The site I want to talk about poses a mixed chemical problem. Its middle is greasy, with Val37, Leu38, Leu41 and Phe51 of the target close together, but charged and polar groups crowd the edges: Arg34, Arg54, Glu55, Glu100, Asn42, and a chain end of Met1, Asn2 and Gln3. A binder has to cover the grease without leaving the polar groups unanswered.

The target was a winged helix-turn-helix domain-containing protein from Bacillota, a fold best known for binding DNA. The binder was an 82-residue minibinder that met it with two helices and the loop between them. Everything here was computed: a structure prediction model supplied the poses, and its scoring of the interface supplied the effects on binding. Nothing was measured.

Target sequence: MNQSFSLGDLYIDYDKRIVTVVGKAVHLTPIEYRIIVLLSLNAGTVLTHEFLCRELWGPYAGKSKALRVNVANLRRKIEKNTADPQYILTEMGVGYRMLEEI

Starting design: MPSPEERRRERRRERLAREFIRAATAYAQKNGLGFGLFAMYQVLSQMSDEELEELARAAADSPNLERLIYRVLLRMARARAQ

The predicted pose of the binder on its target:
């Protein structure tokens, strides 16, 4: 089974837990890595704040400001320009989505 | 070096697993649930071709989706119990 994800210059090896951008390894915290995995496994689908928080921190997490901070930190590490993201989009009032194609 | 046939098989397995993941995610979001999707993907990745085909085919029949989700969750729980 395919153990990786590719989108433009972004590459994820799920087995080795390696993320590269333009062929260069990017260090992600455990939470940042979990976020990019959840989004990439569902590329094209909007994942809600509530669902992401539940997956990351359990059933009683609710909406957590920690999610927004972690996504912002993740974007800074993988996006060329965080004001015009190419991989992770904010769906205002709903959540986040990974693009399928560039 | 993987053959063209091995690449086609890997792409098919990935497509089937993603179809189920998307259906399970939609169900979870609608019902306020969380499943541990990474662990679910790992379980799906260990299934045989025949198991994945059967799972994806049965998931396309929407009345059975909930039962299939719980079947996979049980498989995940058994894997952890070891």
């Amino acid at each position: 089974m395919n153990q990786s994800f590719s989108l433009g210059d972004l590459y994820i090896d799920y087995d080795k837990r390696i993320v590269t951008v333009v062929g260069k390894a990017v260090h992600l915290t455990p939470i940042e890595y979990r976020i990019i995995v959840l989004l990439s496994l569902n590329a094209g689908t909007v994942l809600t704040h509530e669902f992401l928080c539940r997956e990351l921190w359990g059933p009683y997490a609710g909406k957590s400001k920690a999610l927004r901070v972690n996504v912002a930190n993740l974007r800074r590490k993988i996006e060329k320009n965080t004001a015009d993201p190419q991989y992770i989009l904010t769906e205002m009032g709903v959540g986040y989505r990974m693009l399928e194609e560039i | 070096m993987p053959s063209p046939e091995e690449r086609r098989r890997e792409r098919r397995r990935e497509r089937l697993a993603r179809e189920f993941i998307r259906a399970a995610t939609a169900y979870a979001q609608k019902n306020g649930l969380g499943f541990g999707l990474f662990a679910m993907y790992q379980v799906l990745s260990q299934m045989s071709d025949e198991e994945l085909e059967e799972l994806a085919r049965a998931a396309a029949d929407s009345p059975n989706l909930e039962r299939l989700i719980y079947r996979v969750l049980l498989r995940m729980a058994r894997a952890r119990a070891q």

The first design put serine in place of Gln29, on the binder's first helix. This edit left a much weaker binder, by prediction, so the starting design remained the running best. Gln29's side chain had hydrogen-bonded to the target backbone at Val46 and Thr48 and packed against Leu47 and Phe51. The serine pose was too uncertain to read, but a side chain that short probably could not do both jobs.

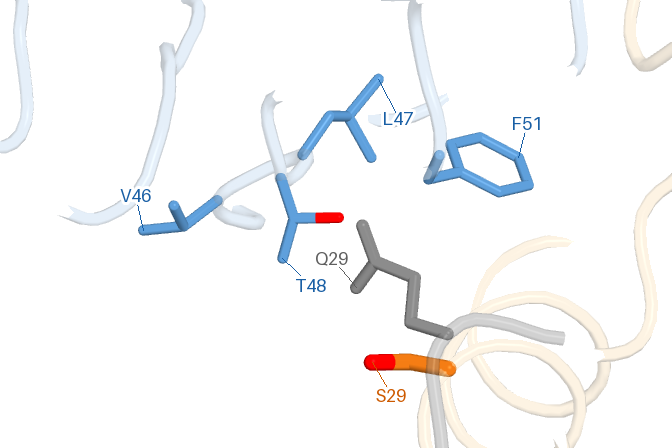
Serine in place of Gln29, laid onto the earlier pose, with the old side chain gray, the new one orange, and target residues Val46, Leu47, Thr48 and Phe51 blue. Only one of the repeated predictions is pictured each time, with dashes for its possible hydrogen bonds; a bond that most other predictions lack is treated as absent in the text.

Next came glutamine in place of Glu14, also on helix 1. Binding was evaluated for this edit, which was predicted to help, and it became the running best. Glu14 had hydrogen-bonded to the target's Asn2; Gln14 bonded to that residue's backbone instead. Elsewhere, Leu33 gained a backbone hydrogen bond to Arg54 and Tyr41 one to Gln3, while some contacts with Met1 and Ser40 went. A neutral amide may simply suit this uncharged stretch better than an acid.

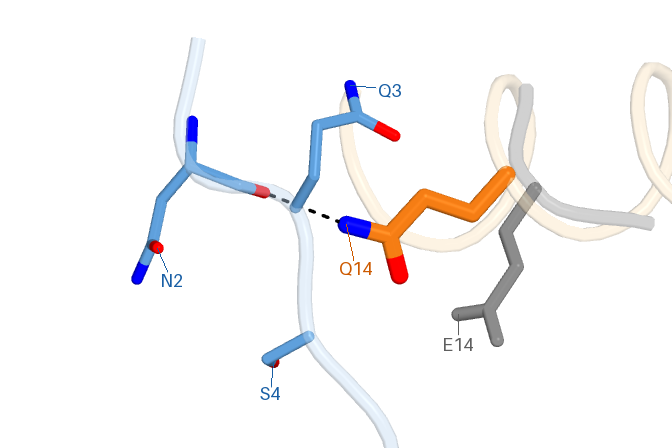
Glutamine in place of Glu14, near target residues Asn2, Gln3 and Ser4.

The following design paired lysine in place of Glu10 with serine in place of Ala28, both on helix 1. With both applied, binding to the target was presumably reduced, and the running best stayed. Residue 10 moved its packing from the target's Met1 to Asn2. Ser28 kept Ala28's packing on Phe51 and added hydrogen bonds to Arg54. Those contacts don't explain the drop, and the pair doesn't say which edit caused it.

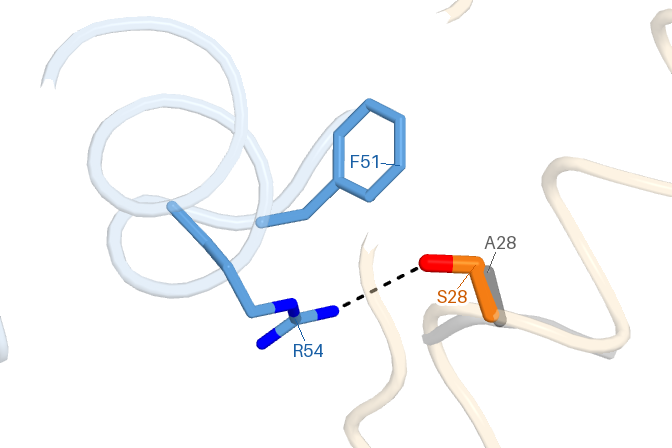
Serine in place of Ala28, near target residues Phe51 and Arg54.

Then glutamine took the place of Glu10 alone. With this edit, the predicted affinity stayed about where it was, and it was not carried forward. Gln10 packed on the target's Met1 just as Glu10 had, and Arg13 and Ser45 picked up contacts there too. The charge at position 10 seems to have mattered little.

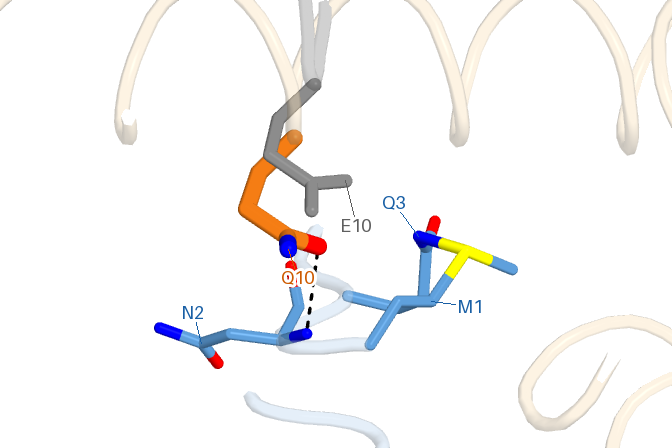
Glutamine in place of Glu10, near target residues Met1, Asn2 and Gln3.

Lysine in place of Glu10 returned, now with alanine in place of Gly32 in the loop. Status of the pair: predicted affinity far below the running best, which was kept. Gly32 had given a backbone hydrogen bond to Arg54, and in the new design neither edited residue was placed reliably. Even a small side chain may disturb the loop there, though lysine could share the blame.

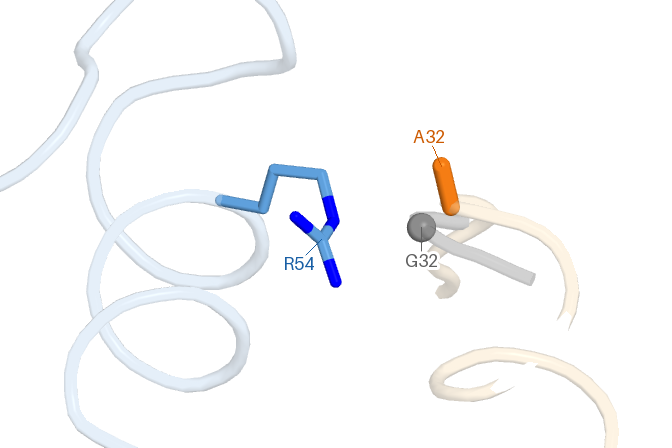
Alanine in place of Gly32, laid onto the earlier pose, near target residue Arg54.

The next design changed two neighbors: arginine in place of Phe35, in the loop, and valine in place of Leu37, at the start of helix 2. Per the run, the pair appeared to compromise binding badly, and it was dropped. Both residues had made backbone hydrogen bonds to Glu55, and Leu37 also packed on Leu38 and Phe51. The new contacts could not be read. Valine, being smaller, may have covered less of that greasy patch, but the edits were not separated.

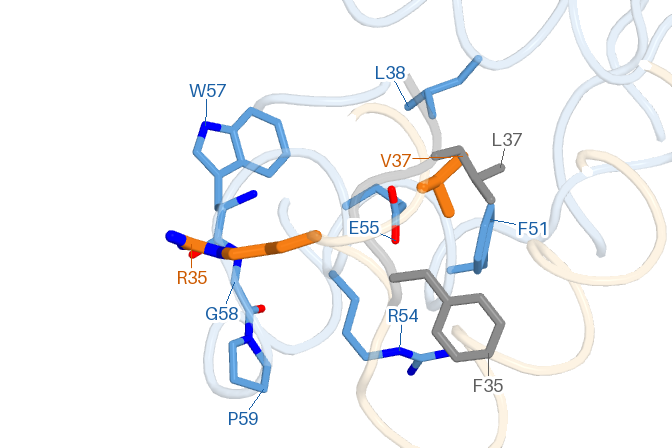
Valine in place of Leu37 and arginine in place of Phe35, laid onto the earlier pose, near target residues Leu38, Phe51, Arg54, Glu55, Trp57, Gly58 and Pro59.

Glutamine in place of Gly32 was then combined with histidine in place of Leu37. The two edits left a much weaker binder, as modelled, and the running best held. His37 kept all of Leu37's listed contacts. Gln32 lost the backbone hydrogen bond to Arg54 and only grazed Glu50 and Arg54. That loss may have counted, as may a more polar ring against the grease.

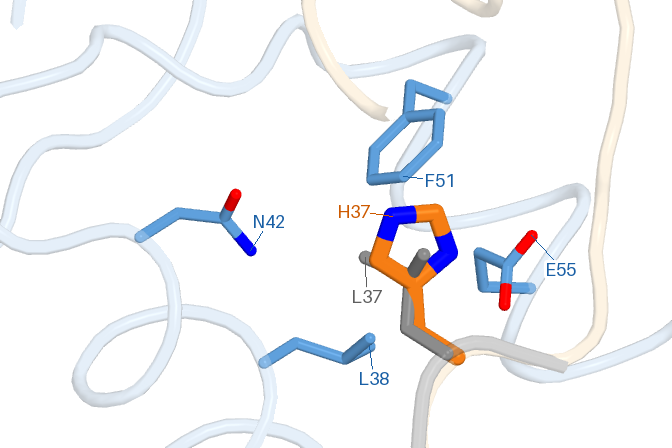
Histidine in place of Leu37, near target residues Leu38, Asn42, Phe51 and Glu55.

Proline in place of Arg22, on helix 1, came next. Binding was evaluated for this edit, which was predicted to hurt it severely, so Arg22 stayed. That arginine had hydrogen-bonded to the backbone of Ala43 and formed a salt bridge with Glu100. Proline's pose was unclear, but it has no charge with which to answer Glu100.

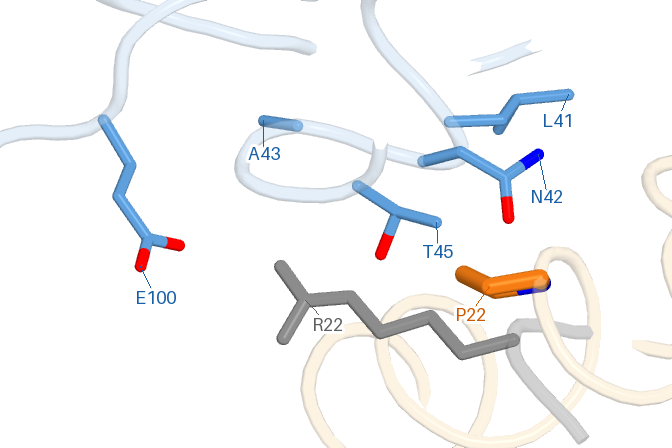
Proline in place of Arg22, laid onto the earlier pose, near target residues Leu41, Asn42, Ala43, Thr45 and Glu100.

The next pair was aspartate in place of Arg13, on helix 1, and arginine in place of Gln46, on helix 2. With both applied, binding to the target was presumably much reduced, and neither was carried forward. Arg13 had only brushed Met1, and Gln46 had no steady contact with the target. So the contacts don't account for so large a loss.

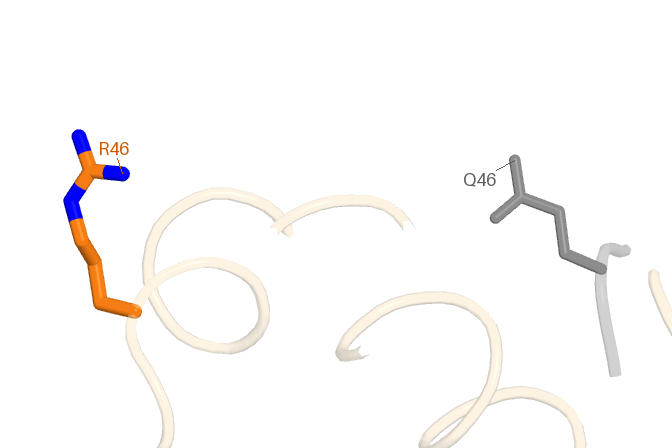
Arginine in place of Gln46, laid onto the earlier pose, with no target residue close enough to be drawn.

Tyrosine in place of Arg18 was tried alone on helix 1. With this edit, the predicted affinity fell, and the running best was unchanged. Arg18 had lightly touched Leu41, whereas Tyr18 packed on it. But Leu37 lost its packing on Phe51 and Tyr41 its hydrogen bond to Gln3. The bulky ring's local gain may have been paid for by its neighbors.

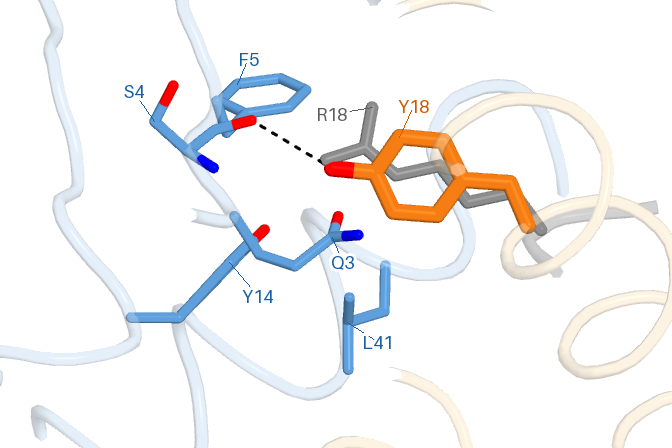
Tyrosine in place of Arg18, near target residues Gln3, Ser4, Phe5, Tyr14 and Leu41.

Another pair followed: lysine in place of Ala17, on helix 1, and serine in place of Gly34, in the loop. Status of the pair: predicted affinity improved over the running best, and both were carried forward. Ala17 had no steady contact; Lys17 hydrogen-bonded to Gln3. Gly34 had grazed Arg54 and Glu55, and Ser34 packed on them. Gln14 lost its bond to Asn2. Polar side chains seem to suit these polar neighbors, but the credit stays shared.

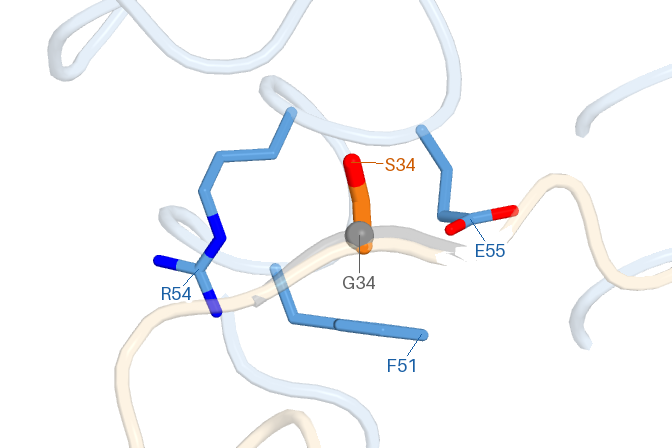
Serine in place of Gly34, near target residues Phe51, Arg54 and Glu55.

Glycine in place of Ser34, which reversed one of those edits, was joined by glutamine in place of Tyr41 on helix 2. Per the run, the pair appeared to compromise binding badly, and the running best kept Ser34 and Tyr41. Gly34 only skimmed Arg54 and Glu55. Gln41 kept Leu41 but lost Gln3 and Tyr14, and Leu33's backbone bond to Arg54 also went. Losing an aromatic ring beside Tyr14 probably hurt, though the pair can't prove it.

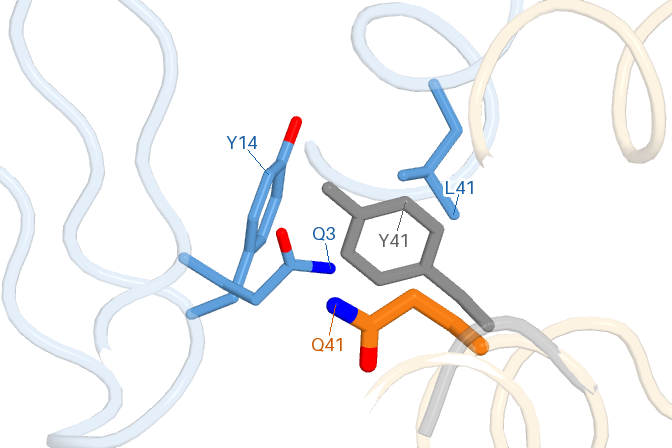
Glutamine in place of Tyr41, near target residues Gln3, Tyr14 and Leu41.

Glycine in place of Ala28 was a single edit on helix 1. It left a weaker binder, by prediction, and was set aside. Ala28 had packed on Phe51; Gly28 made only slight contact with Phe51 and Arg54, and Ile21 lost Leu41. With no side chain, glycine probably left Phe51 less well covered.

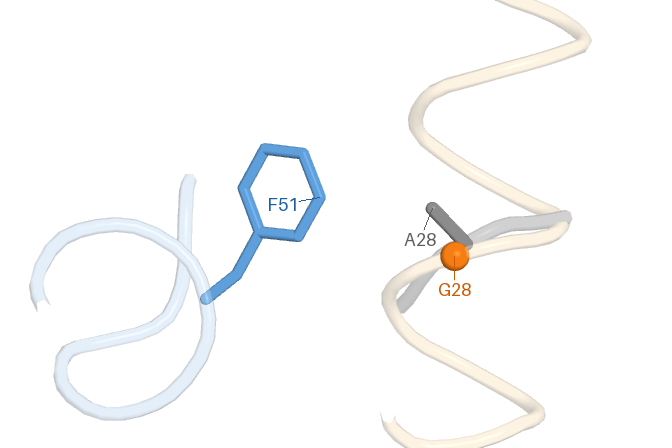
Glycine in place of Ala28, near target residue Phe51.

On helix 2, isoleucine was put in place of Phe38. Binding was evaluated for this edit, which was predicted to help, and it became the running best. Phe38 had packed on Tyr14 and Val37, while Ile38 packed on Arg34, Val37 and Leu38. Leu37 also gained contact with Glu55, though Ile21 lost Leu41. A smaller aliphatic side chain may fit better beside Val37 and Leu38.

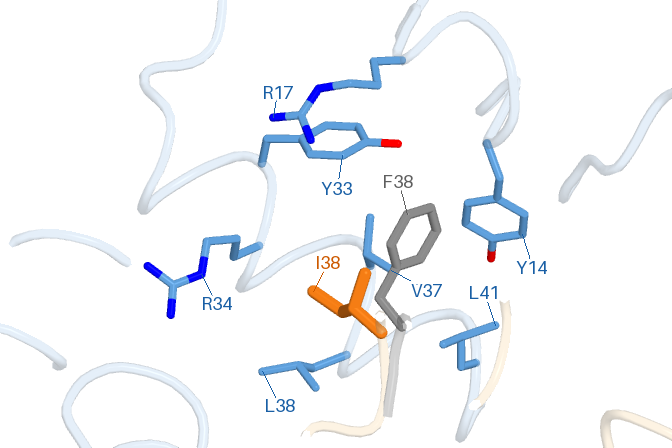
Isoleucine in place of Phe38, near target residues Tyr14, Arg17, Tyr33, Arg34, Val37, Leu38 and Leu41.

Proline in place of the binder's own Met1 was paired with glutamine in place of Glu10. With both applied, binding to the target was presumably maintained, and the running best was left as it was. The binder's first residue had no steady contact before or after. Gln10 made slight contact with the target's Met1 and Asn2, where Glu10 had packed on Met1.

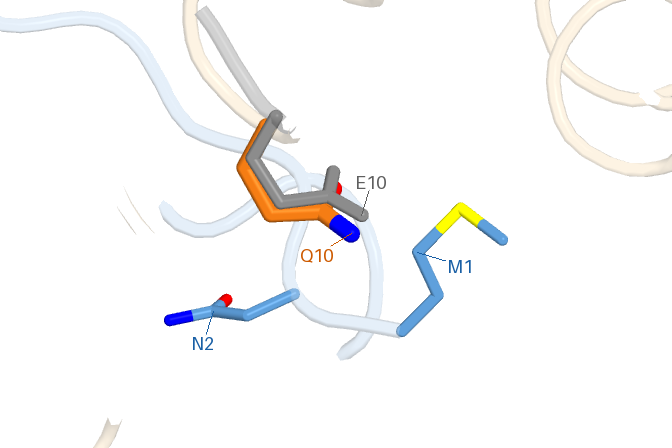
Glutamine in place of Glu10, in the design that also changed the binder's Met1, near target residues Met1 and Asn2.

Two larger aromatics went onto helix 1 together: tryptophan in place of Arg18 and phenylalanine in place of Thr25. With these edits, the predicted affinity fell steeply, and they were dropped. Arg18 had only grazed Leu41, but Thr25 hydrogen-bonded to Asn42 and packed on Asn42 and Phe51. The new pose was unreadable. Phenylalanine's side chain cannot replace that hydrogen bond, which may be part of the loss.

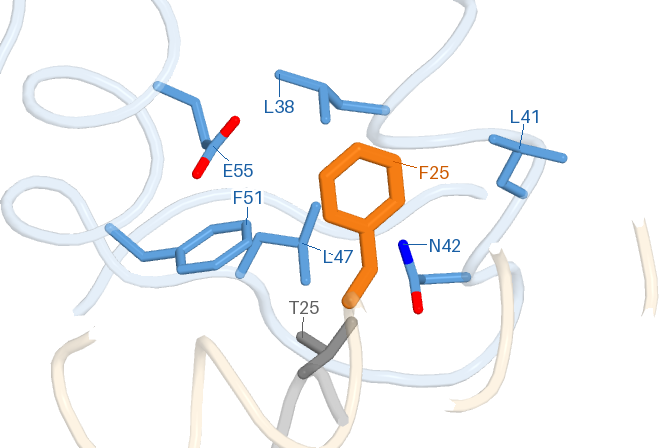
Phenylalanine in place of Thr25, near target residues Leu38, Leu41, Asn42, Leu47, Phe51 and Glu55.

Tyrosine in place of Leu37 then tested that position alone. Status of the edit: predicted affinity far below the running best, which kept its leucine. Tyr37 packed on Leu38, Phe51 and Glu55 as Leu37 had, but the backbone hydrogen bonds from residues 37 and 36 to Glu55 were gone, and Ile38 lost Arg34. New contacts from Ile21, Ser34 and Ser45 did not make up for it. The bulkier ring may have disturbed the loop's hold on Glu55.

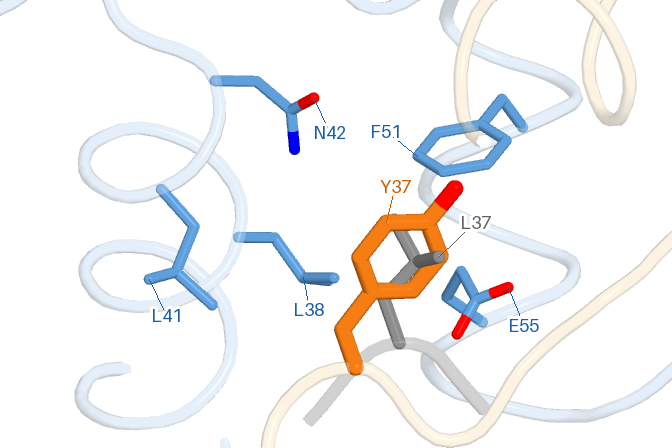
Tyrosine in place of Leu37, near target residues Leu38, Leu41, Asn42, Phe51 and Glu55.

In the loop, isoleucine in place of Ser34 was paired with histidine in place of Phe35. Per the run, the two appeared to compromise binding badly, and neither was kept. Ile34 swapped Arg54 and Glu55 for Pro59. His35 kept the backbone bond to Glu55 and added a side-chain one, yet Ala28 and Leu37 lost Phe51, and Leu33 lost Arg54. A greasy side chain may suit the charged pair poorly, but the edits came together.

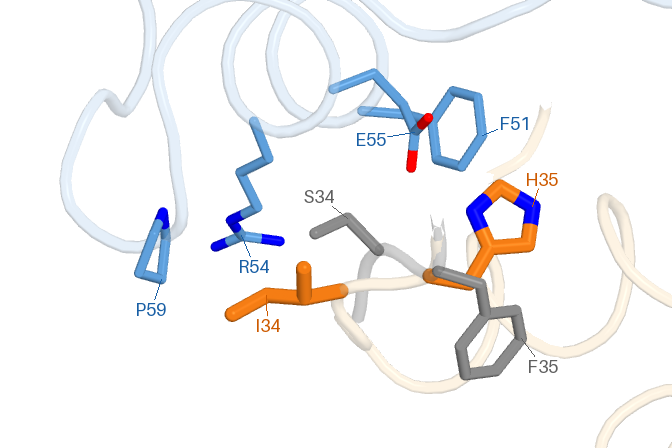
Isoleucine in place of Ser34 and histidine in place of Phe35, near target residues Phe51, Arg54, Glu55 and Pro59.

Glutamine in place of Glu10 was also tried alone on this newer background. The edit left an equally good binder, as predicted, and was not carried forward. Glu10 had packed on the target's Met1, and Gln10 had no steady contact at all. That contact seems to have been worth little.

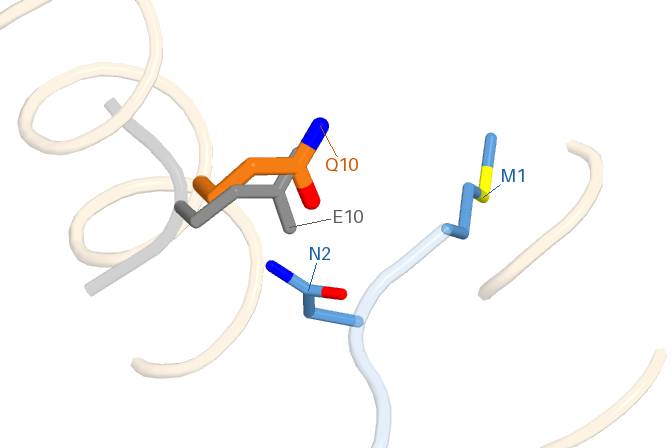
Glutamine in place of Glu10, tried alone on the later background, near target residues Met1 and Asn2.

The overall best was therefore the design with Gln14, Lys17, Ser34 and Ile38, predicted to bind far better than the starting design.

Final design: MPSPEERRRERRRQRLKREFIRAATAYAQKNGLSFGLIAMYQVLSQMSDEELEELARAAADSPNLERLIYRVLLRMARARAQ

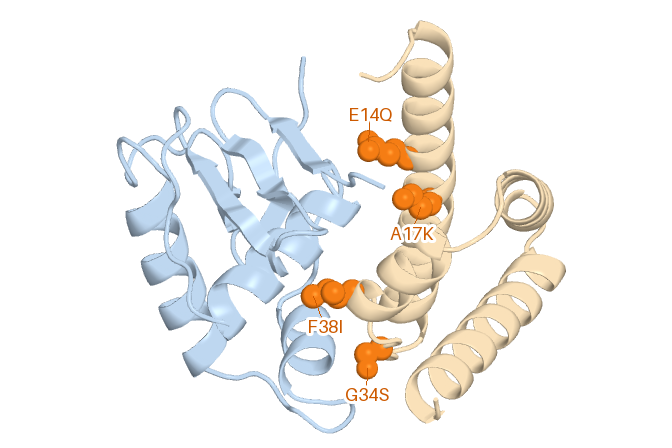
The whole final complex, with the target pale blue, the binder pale orange, and the side chains that differ from the start shown as orange spheres.

So what did the predictions favor against this target? On helix 1, they favored a long amide at 29, reaching the backbone at Val46 and Thr48, and an arginine at 22 for Ala43 and Glu100. Position 28 favored alanine: glycine alone was worse, and serine was worse in company with Lys10. Thr25 answered Asn42, though its only replacement came with a second edit. At 18, tyrosine was worse alone and tryptophan failed in a pair, so large aromatics are best avoided there.

Near the target's chain end, a neutral amide at 14 was favored over an acid. Lys17 and Ser34 helped as a pair, with the credit undivided. Position 10 accepted glutamine freely, while both designs with lysine there did worse, each alongside another edit.

On helix 2, leucine at 37 was the side chain to keep: tyrosine failed alone, and valine and histidine failed in pairs. Isoleucine at 38 suited the greasy patch better than phenylalanine, and Tyr41 looked worth keeping for Tyr14 and Leu41, on paired evidence only.

Last, the loop from 32 to 36 held Arg54 and Glu55 largely through its backbone. The predictions favored leaving its shape alone, with glycine at 32 and a small polar residue at 34, although every loop edit was tested with a partner.